The starting design was a 63-residue minibinder that laid two helices against a Mor transcription activator domain-containing protein from Massilia.

Target sequence: MQNENDIVGAFVNLVGATLGLSVFPPEKQQLIDSMLRMQWGGQEVYVKKSNVDPEARAVEIRAKYNGRNRKELMAEYNISRTQFYLVIKGD

Starting binder: SLLSDELSDETLAVFLEKLQTDFRSFMNGLGRGESVADVERRVAAEIRRSFVEAILERARRNQ

Predicted structure:
Amino acid sequence: MQNENDIVGAFVNLVGATLGLSVFPPEKQQLIDSMLRMQWGGQEVYVKKSNVDPEARAVEIRAKYNGRNRKELMAEYNISRTQFYLVIKGD
Amino acid sequence: SLLSDELSDETLAVFLEKLQTDFRSFMNGLGRGESVADVERRVAAEIRRSFVEAILERARRNQ
């Protein structure tokens, strides 16, 4: 199941990845998600998931790449030339 | 289990408070345009510290 496409979801995923699922099971992750949305939900804190999720970023980059916009995509997604080539060269 | 070694309700509450600061750090790093990998590495360290501090703060209150 994929988390929400926003910065709160990305942070909650990071907490789970950092502490491990045995310490931080899904129900505690949902608690953090709810708390953060309650405290921050009325603010303009949205960041596109593609900026914080490498898989979503790769999919978007591949979809937008036209052979001539490498520099623009690198700037938009804040990635290096090496990272860009890995995305385009990979499946 | 050692009480499941899971966070007690009180420790969890302390941890959640500390996580708000870590979330702000996460948002600010991404907003400044730092690479995702660098932000995640730094904020993961902050999350670990917050977790340890929440456990220690709870232990001091039980003295």
């Amino acid at each position: 199941m994929q988390n929400e496409n926003d910065i709160v979801g990305a942070f909650v995923n990071l907490v789970g990845a950092t502490l491990g699922l045995s310490v931080f099971p899904p129900e505690k992750q949902q608690l953090i998600d709810s708390m953060l949305r309650m405290q921050w939900g009325g603010q303009e804190v949205y960041v596109k998931k593609s900026n914080v999720d490498p898989e979503a970023r790769a999919v978007e980059i591949r979809a937008k790449y036209n052979g001539r916009n490498r520099k623009e995509l690198m700037a938009e997604y804040n990635i290096s030339r090496t990272q860009f080539y890995l995305v385009i060269k990979g499946d | 289990s050692l009480l499941s070694d899971e966070l007690s309700d009180e420790t969890l509450a302390v941890f959640l408070e500390k996580l708000q600061t870590d979330f702000r750090s996460f948002m600010n790093g991404l907003g400044r345009g730092e690479s995702v990998a660098d932000v995640e590495r730094r904020v993961a360290a902050e999350i670990r510290r917050s977790f340890v501090e929440a456990i220690l703060e709870r232990a001091r209150r039980n003295q």

The binder's first helix set Phe23 and Phe26 against a hydrophobic patch around target Ile7 and Phe11, while its Leu16 met target Ile32 and Met35. From the second helix, Ile47 and Phe51 covered the target's surface from Phe11 to Val23. All structures and binding effects here were computed, not measured. Each variant was compared with the reference, the best design up to that point.

## Variant 1: positions 34 and 36

Glu34→Leu/Val36→Leu was predicted to be harmless but brought no gain, so it was not kept. Loop position 34 made no lasting target contact with either side chain, and position 36 in the second helix lost only glancing contacts with target Asn51 and Arg57.

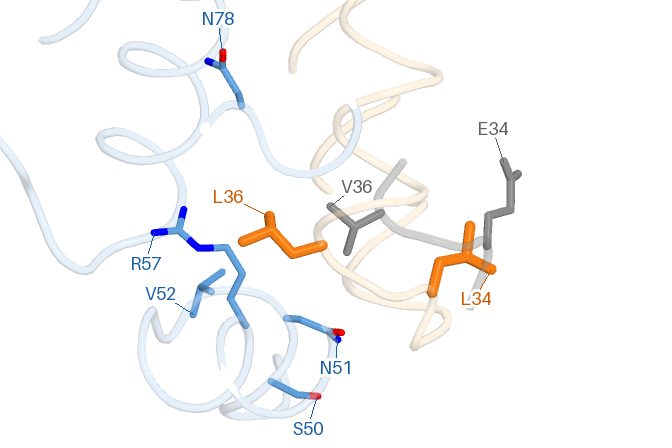
Glu34→Leu/Val36→Leu near target Asn51, Arg57 and Asn78, with old side chains gray, new ones orange and target residues blue. Only one of the repeated predictions is pictured each time, with dashes for its possible hydrogen bonds; the text counts only contacts that most of the models share.

## Variant 2: positions 23 and 35

Phe23→Leu/Ser35→Asn was predicted to be tolerated, leaving the reference unchanged. Leucine lost target Ile7 and Val8 but still reached Phe11, Leu36 and Trp40, suggesting that a smaller hydrophobic group could serve here. In the loop, Asn35 gave up a faint contact with target Asn78.

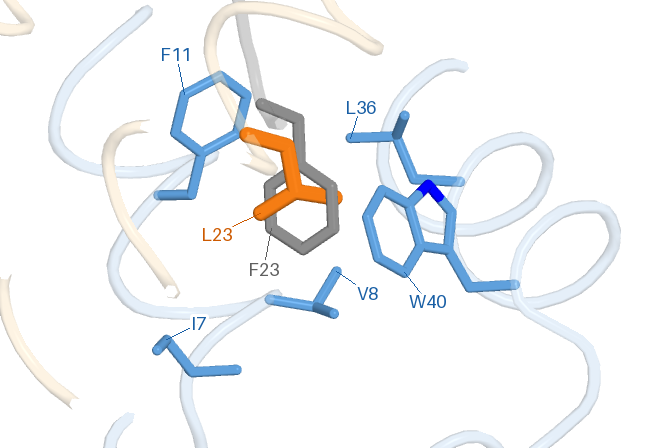
Phe23→Leu among target Ile7, Val8, Phe11, Leu36 and Trp40.

## Variant 3: positions 22 and 24

With Asp22→Leu/Arg24→Val, the modelled interaction stayed about the same, and neither mutation was adopted. These first-helix positions still met target Phe11 and Trp40, respectively, so their charges seemed dispensable.

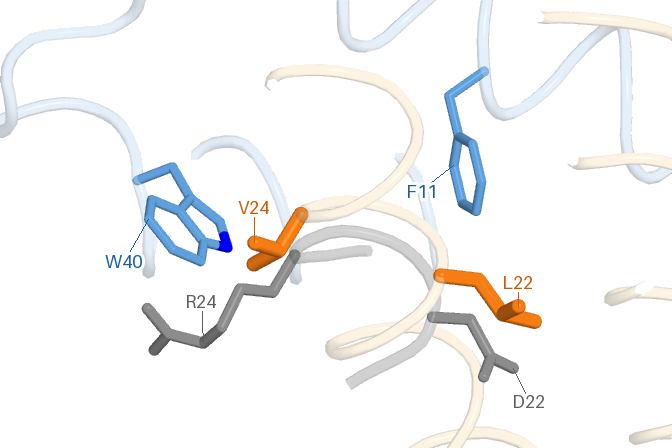
Asp22→Leu/Arg24→Val beside target Phe11 and Trp40.

## Variant 4: positions 5 and 16

Asp5→His/Leu16→Tyr gave a better predicted binder and became the reference. Tyr16 retained target Ile32 and Met35, added Leu36 and hydrogen-bonded to the backbone of Met35, which a leucine side chain cannot do. Loop position 5 had no stable contact before or after, making tyrosine the likelier contributor, though this pair alone could not establish that.

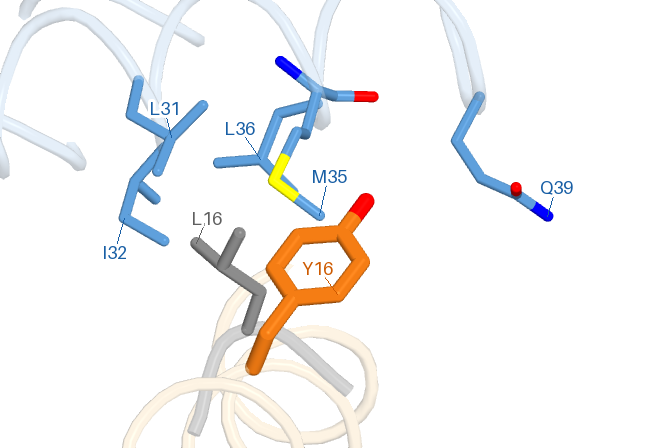
Leu16→Tyr with target Ile32, Met35 and Leu36.

## Variant 5: position 23

Phe23→Gln was predicted to be severely damaging. No reliable pose emerged, but a polar amide was probably a poor substitute for the ring that had lain among target Ile7, Val8, Phe11, Leu36 and Trp40.

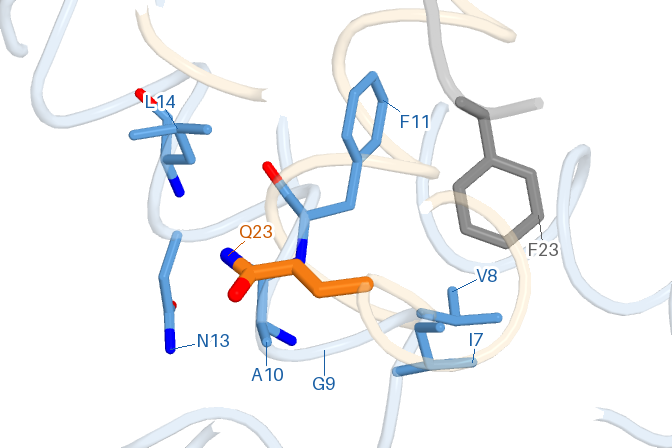
Phe23→Gln overlaid on the earlier pose, near target Ile7, Val8 and Phe11.

## Variant 6: positions 26 and 37

Phe26→Asp/Ala37→Leu made a far poorer predicted binder, whose placement was uncertain. Phe26 had covered target Ile7, Ala10, Phe11 and Leu14, whereas Ala37 in the second helix had no regular partner. The cost of burying a charge in that nonpolar patch was the likelier cause.

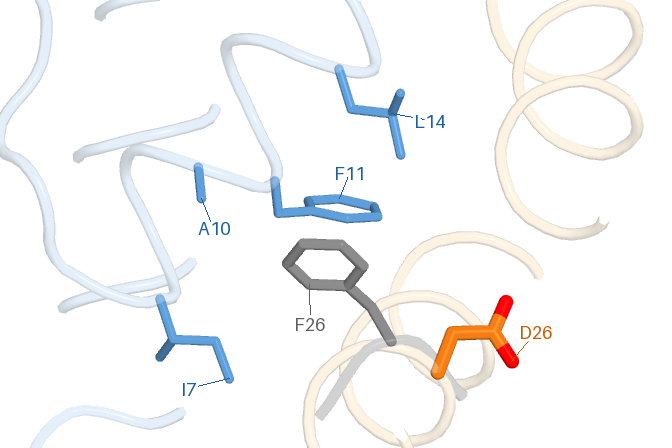
Phe26→Asp overlaid on the earlier pose, with target Ile7, Ala10, Phe11 and Leu14.

## Variant 7: positions 23 and 40

The pair Phe23→Pro/Glu40→Asp was predicted to be very harmful and yielded no trustworthy pose. Proline removed a large hydrophobic side chain and may have distorted the first helix. Any effect of shortening Glu40, which had rested on target Leu14, could not be separated out.

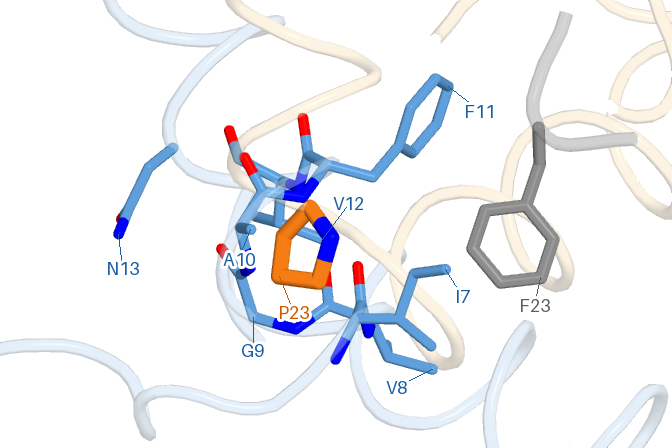
Phe23→Pro superimposed on the earlier pose, near target Ile7, Val8 and Phe11.

## Variant 8: positions 16 and 26

After Tyr16→Leu/Phe26→Tyr, the modelled interaction got weaker. Leu16 picked up target Leu31 but lost Leu36 and the hydrogen bond to Met35. Tyr26 kept phenylalanine's partners while bringing a hydroxyl to a nonpolar surface. Either change could have contributed.

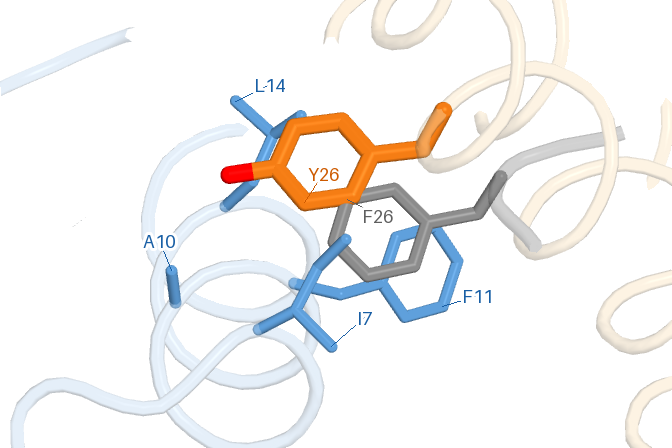
Phe26→Tyr against target Ile7, Ala10, Phe11 and Leu14.

## Variant 9: positions 36 and 47

Val36→Tyr/Ile47→Phe, both in the second helix, was predicted to be highly damaging. Ile47 had spanned target Phe11, Leu14, Val15, Thr18 and Leu19, but phenylalanine reached only Val15 and Thr18, suggesting that the rigid ring fitted poorly. Position 36 also exchanged target Asn51 for a light touch on Ala10.

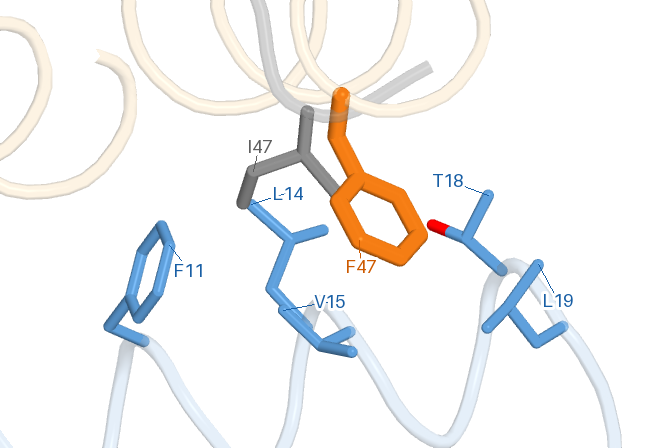
Ile47→Phe with target Phe11, Leu14, Val15, Thr18 and Leu19.

## Variant 10: position 51

Phe51→Ala was predicted to be advantageous and was carried forward. Alanine kept target Leu19 and released Val23. Meanwhile, binder Leu3 gained target Leu19, and binder Glu6 met target Pro25 and formed a backbone hydrogen bond with Ser22. Removing the ring may have let the binder's N-terminal loop settle against the target.

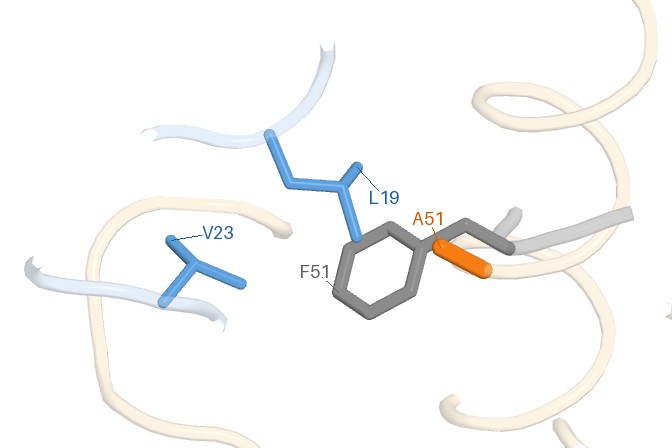
Phe51→Ala beside target Leu19 and Val23.

## Variant 11: position 23

Phe23→Asn made the modelled interaction much weaker. Of the ring's target partners, only Phe11 remained. Since leucine had been tolerated and glutamine had not, this site appeared to need hydrophobic bulk more than aromaticity.

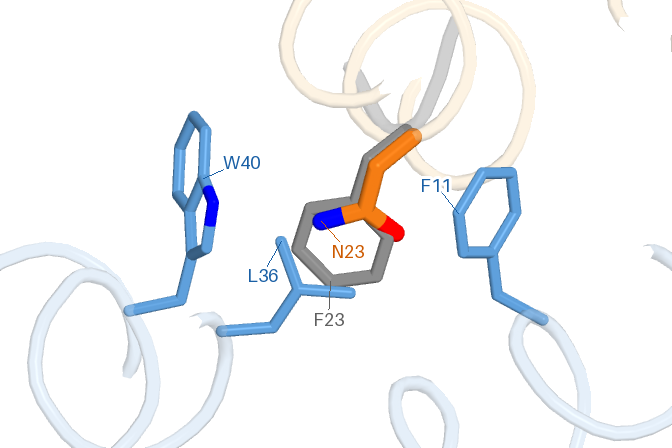
Phe23→Asn near target Phe11, Leu36 and Trp40, with the old binder laid onto the new pose.

## Variant 12: positions 4 and 7

Ser4→Asp/Leu7→Phe, in the N-terminal loop, was a poorer predicted binder. Position 4 grazed target Val23 either way. Phe7 still lay against Val23, but its backbone lost hydrogen bonds to target Val23 and Lys28, and binder Asp9 lost its salt bridge to that lysine. The larger ring may have displaced the loop.

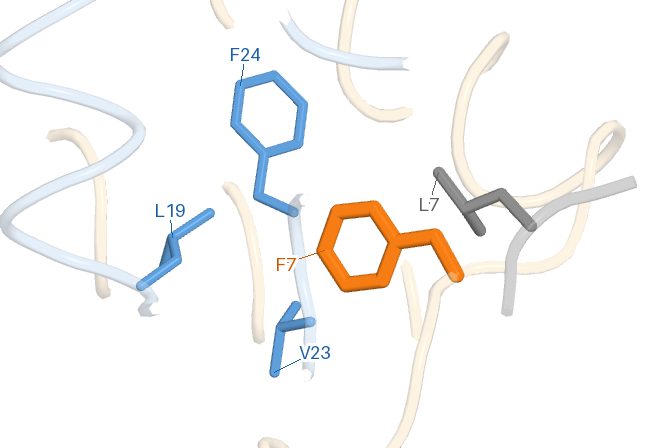
Leu7→Phe with target Leu19, Val23 and Phe24.

## Variant 13: positions 27 and 32

Met27→Ala/Arg32→Asn was predicted to be harmless, and the reference stood. Ala27 replaced methionine's packing against target Ile7 and Trp40 with marginal contacts, while Asn32, unlike arginine, skimmed target Asn51 and Glu76. Neither first-helix side chain seemed essential.

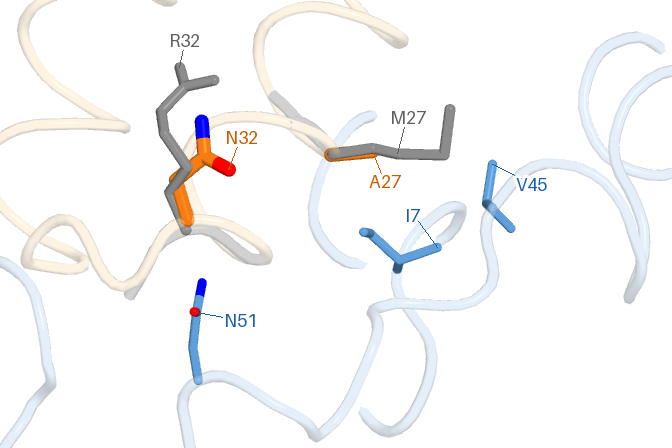
Met27→Ala/Arg32→Asn near target Ile7, Val45 and Asn51, with the old binder overlaid on the new pose.

## Variant 14: position 7

Leu7→Trp was predicted to be harmful. Like phenylalanine, tryptophan stayed against target Val23 but lost the backbone hydrogen bonds, and neighbouring Glu6 let go of target Ser22 and Pro25. This single mutation strengthened the inference that a bulky ring here unsettled the loop.

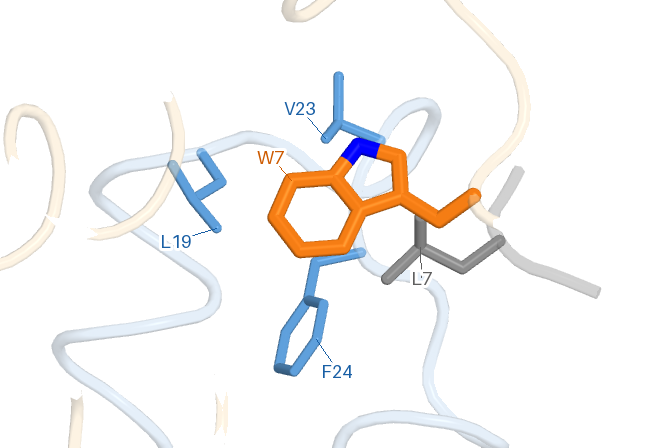
Leu7→Trp beside target Leu19, Val23 and Phe24.

## Variant 15: position 30

Leu30→Phe, late in the first helix, left predicted binding about level and was not retained. The ring kept target Ile7 and Val47 and added Asn51 and Val52, so wider contact did not by itself bring a benefit.

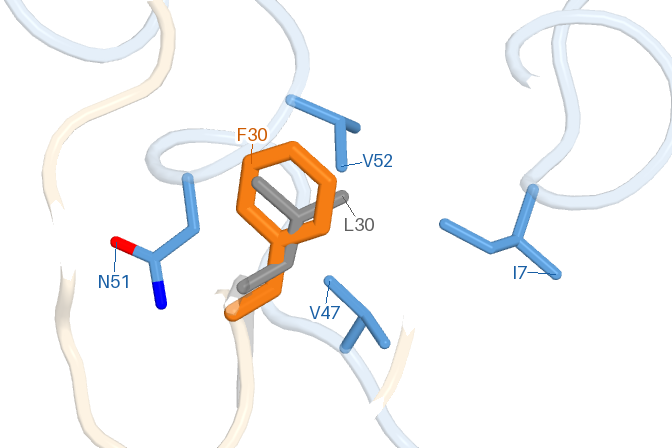
Leu30→Phe near target Ile7, Val47, Asn51 and Val52, with the old binder placed on the new pose.

## Variant 16: position 6

With Glu6→Arg, the modelled interaction got weaker. Glutamate had formed a salt bridge with target Lys28 alongside its contacts with Ser22 and Pro25. Arginine gave these up and paired with target Glu27, apparently too little compensation for the loop's lost anchoring.

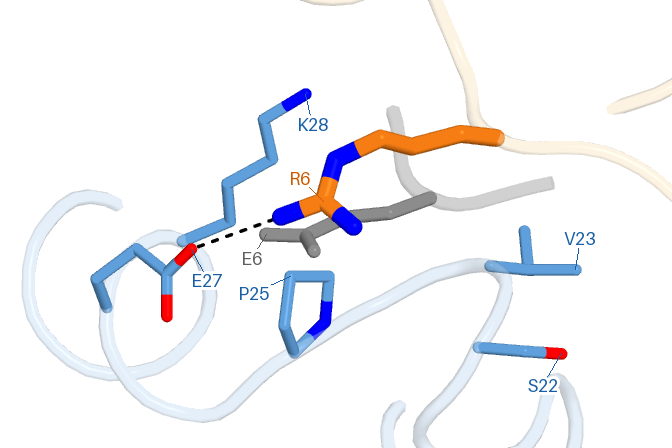
Glu6→Arg among target Ser22, Pro25, Glu27 and Lys28.

## Variant 17: positions 40 and 58

Glu40→Ile/Arg58→Val was predicted to be helpful, and both second-helix mutations entered the reference. Ile40 touched target Leu14 more lightly than glutamate had, position 58 had no consistent partner either way, and some packing was lost elsewhere. The contacts did not explain the gain.

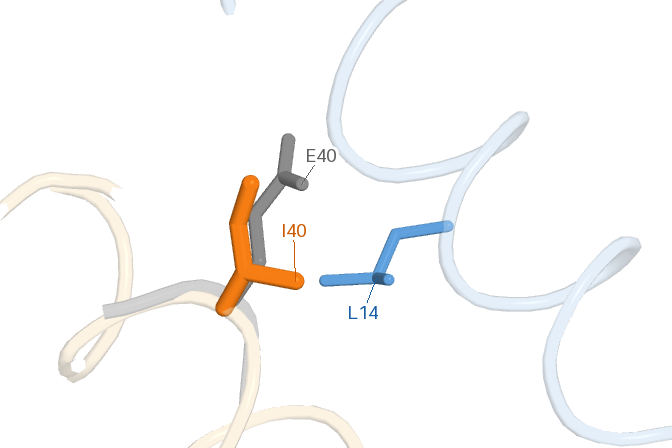
Glu40→Ile beside target Leu14, with the old binder superimposed on the new pose.

## Variant 18: positions 5 and 12

His5→Gln/Leu12→Arg produced a much poorer predicted binder. Position 5 still just brushed target Ser22 and Val23. In the first helix, Leu12 had nestled among target Phe24, Lys28 and Ile32, whereas arginine kept only Lys28, bringing like charges together. Repulsion and lost hydrophobic packing probably both mattered, and binder Leu7 also lost its backbone hydrogen bonds.

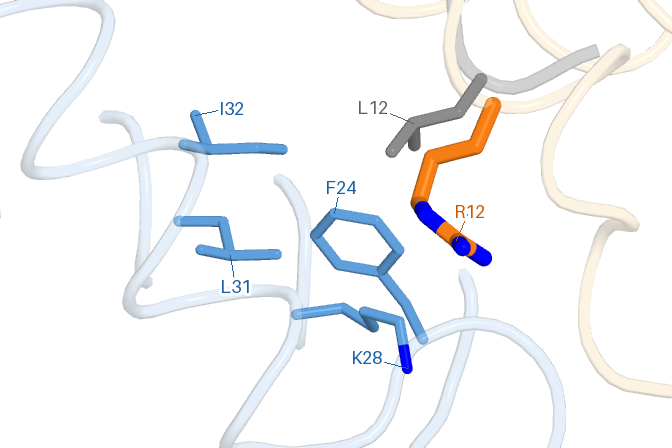
Leu12→Arg with target Phe24, Lys28, Leu31 and Ile32.

## The resulting design

Variant 17 was the best overall, a far better predicted binder than the start, with a confidently modelled interface. It carried Asp5→His/Leu16→Tyr/Glu40→Ile/Phe51→Ala/Arg58→Val.

Final binder: SLLSHELSDETLAVFYEKLQTDFRSFMNGLGRGESVADVIRRVAAEIRRSAVEAILEVARRNQ

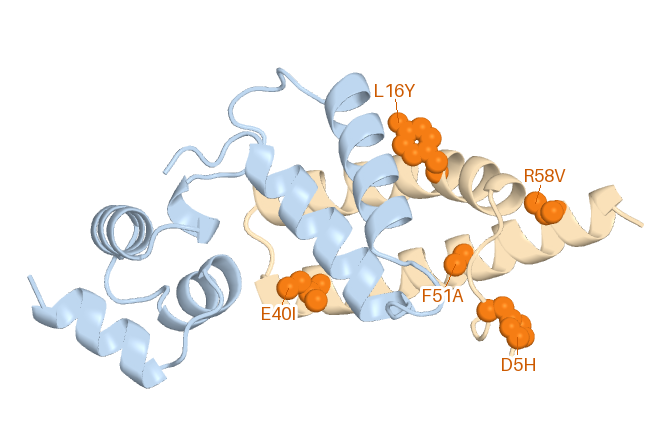
The final complex, with the target pale blue, the binder pale orange and side chains that differ from the start as orange spheres.

Against this target, the predictions favored a hydrophobic binder face: phenylalanine or leucine at 23 and, judging from paired mutations, leucine at 12, phenylalanine at 26 and isoleucine at 47. They also appeared to favor tyrosine at 16, which combined packing with a hydrogen bond to the target's backbone. Small Ala51 suited an N-terminal loop held by Glu6 and Leu7, with acidic side chains facing target Lys28.

The changes to avoid, by the same predictions, were polar residues at binder position 23, arginine at 6 and large rings at 7 or 51. Proline at 23, aspartate at 26, arginine at 12 and phenylalanine at 47 also looked unfavorable, though each was tested only alongside another mutation.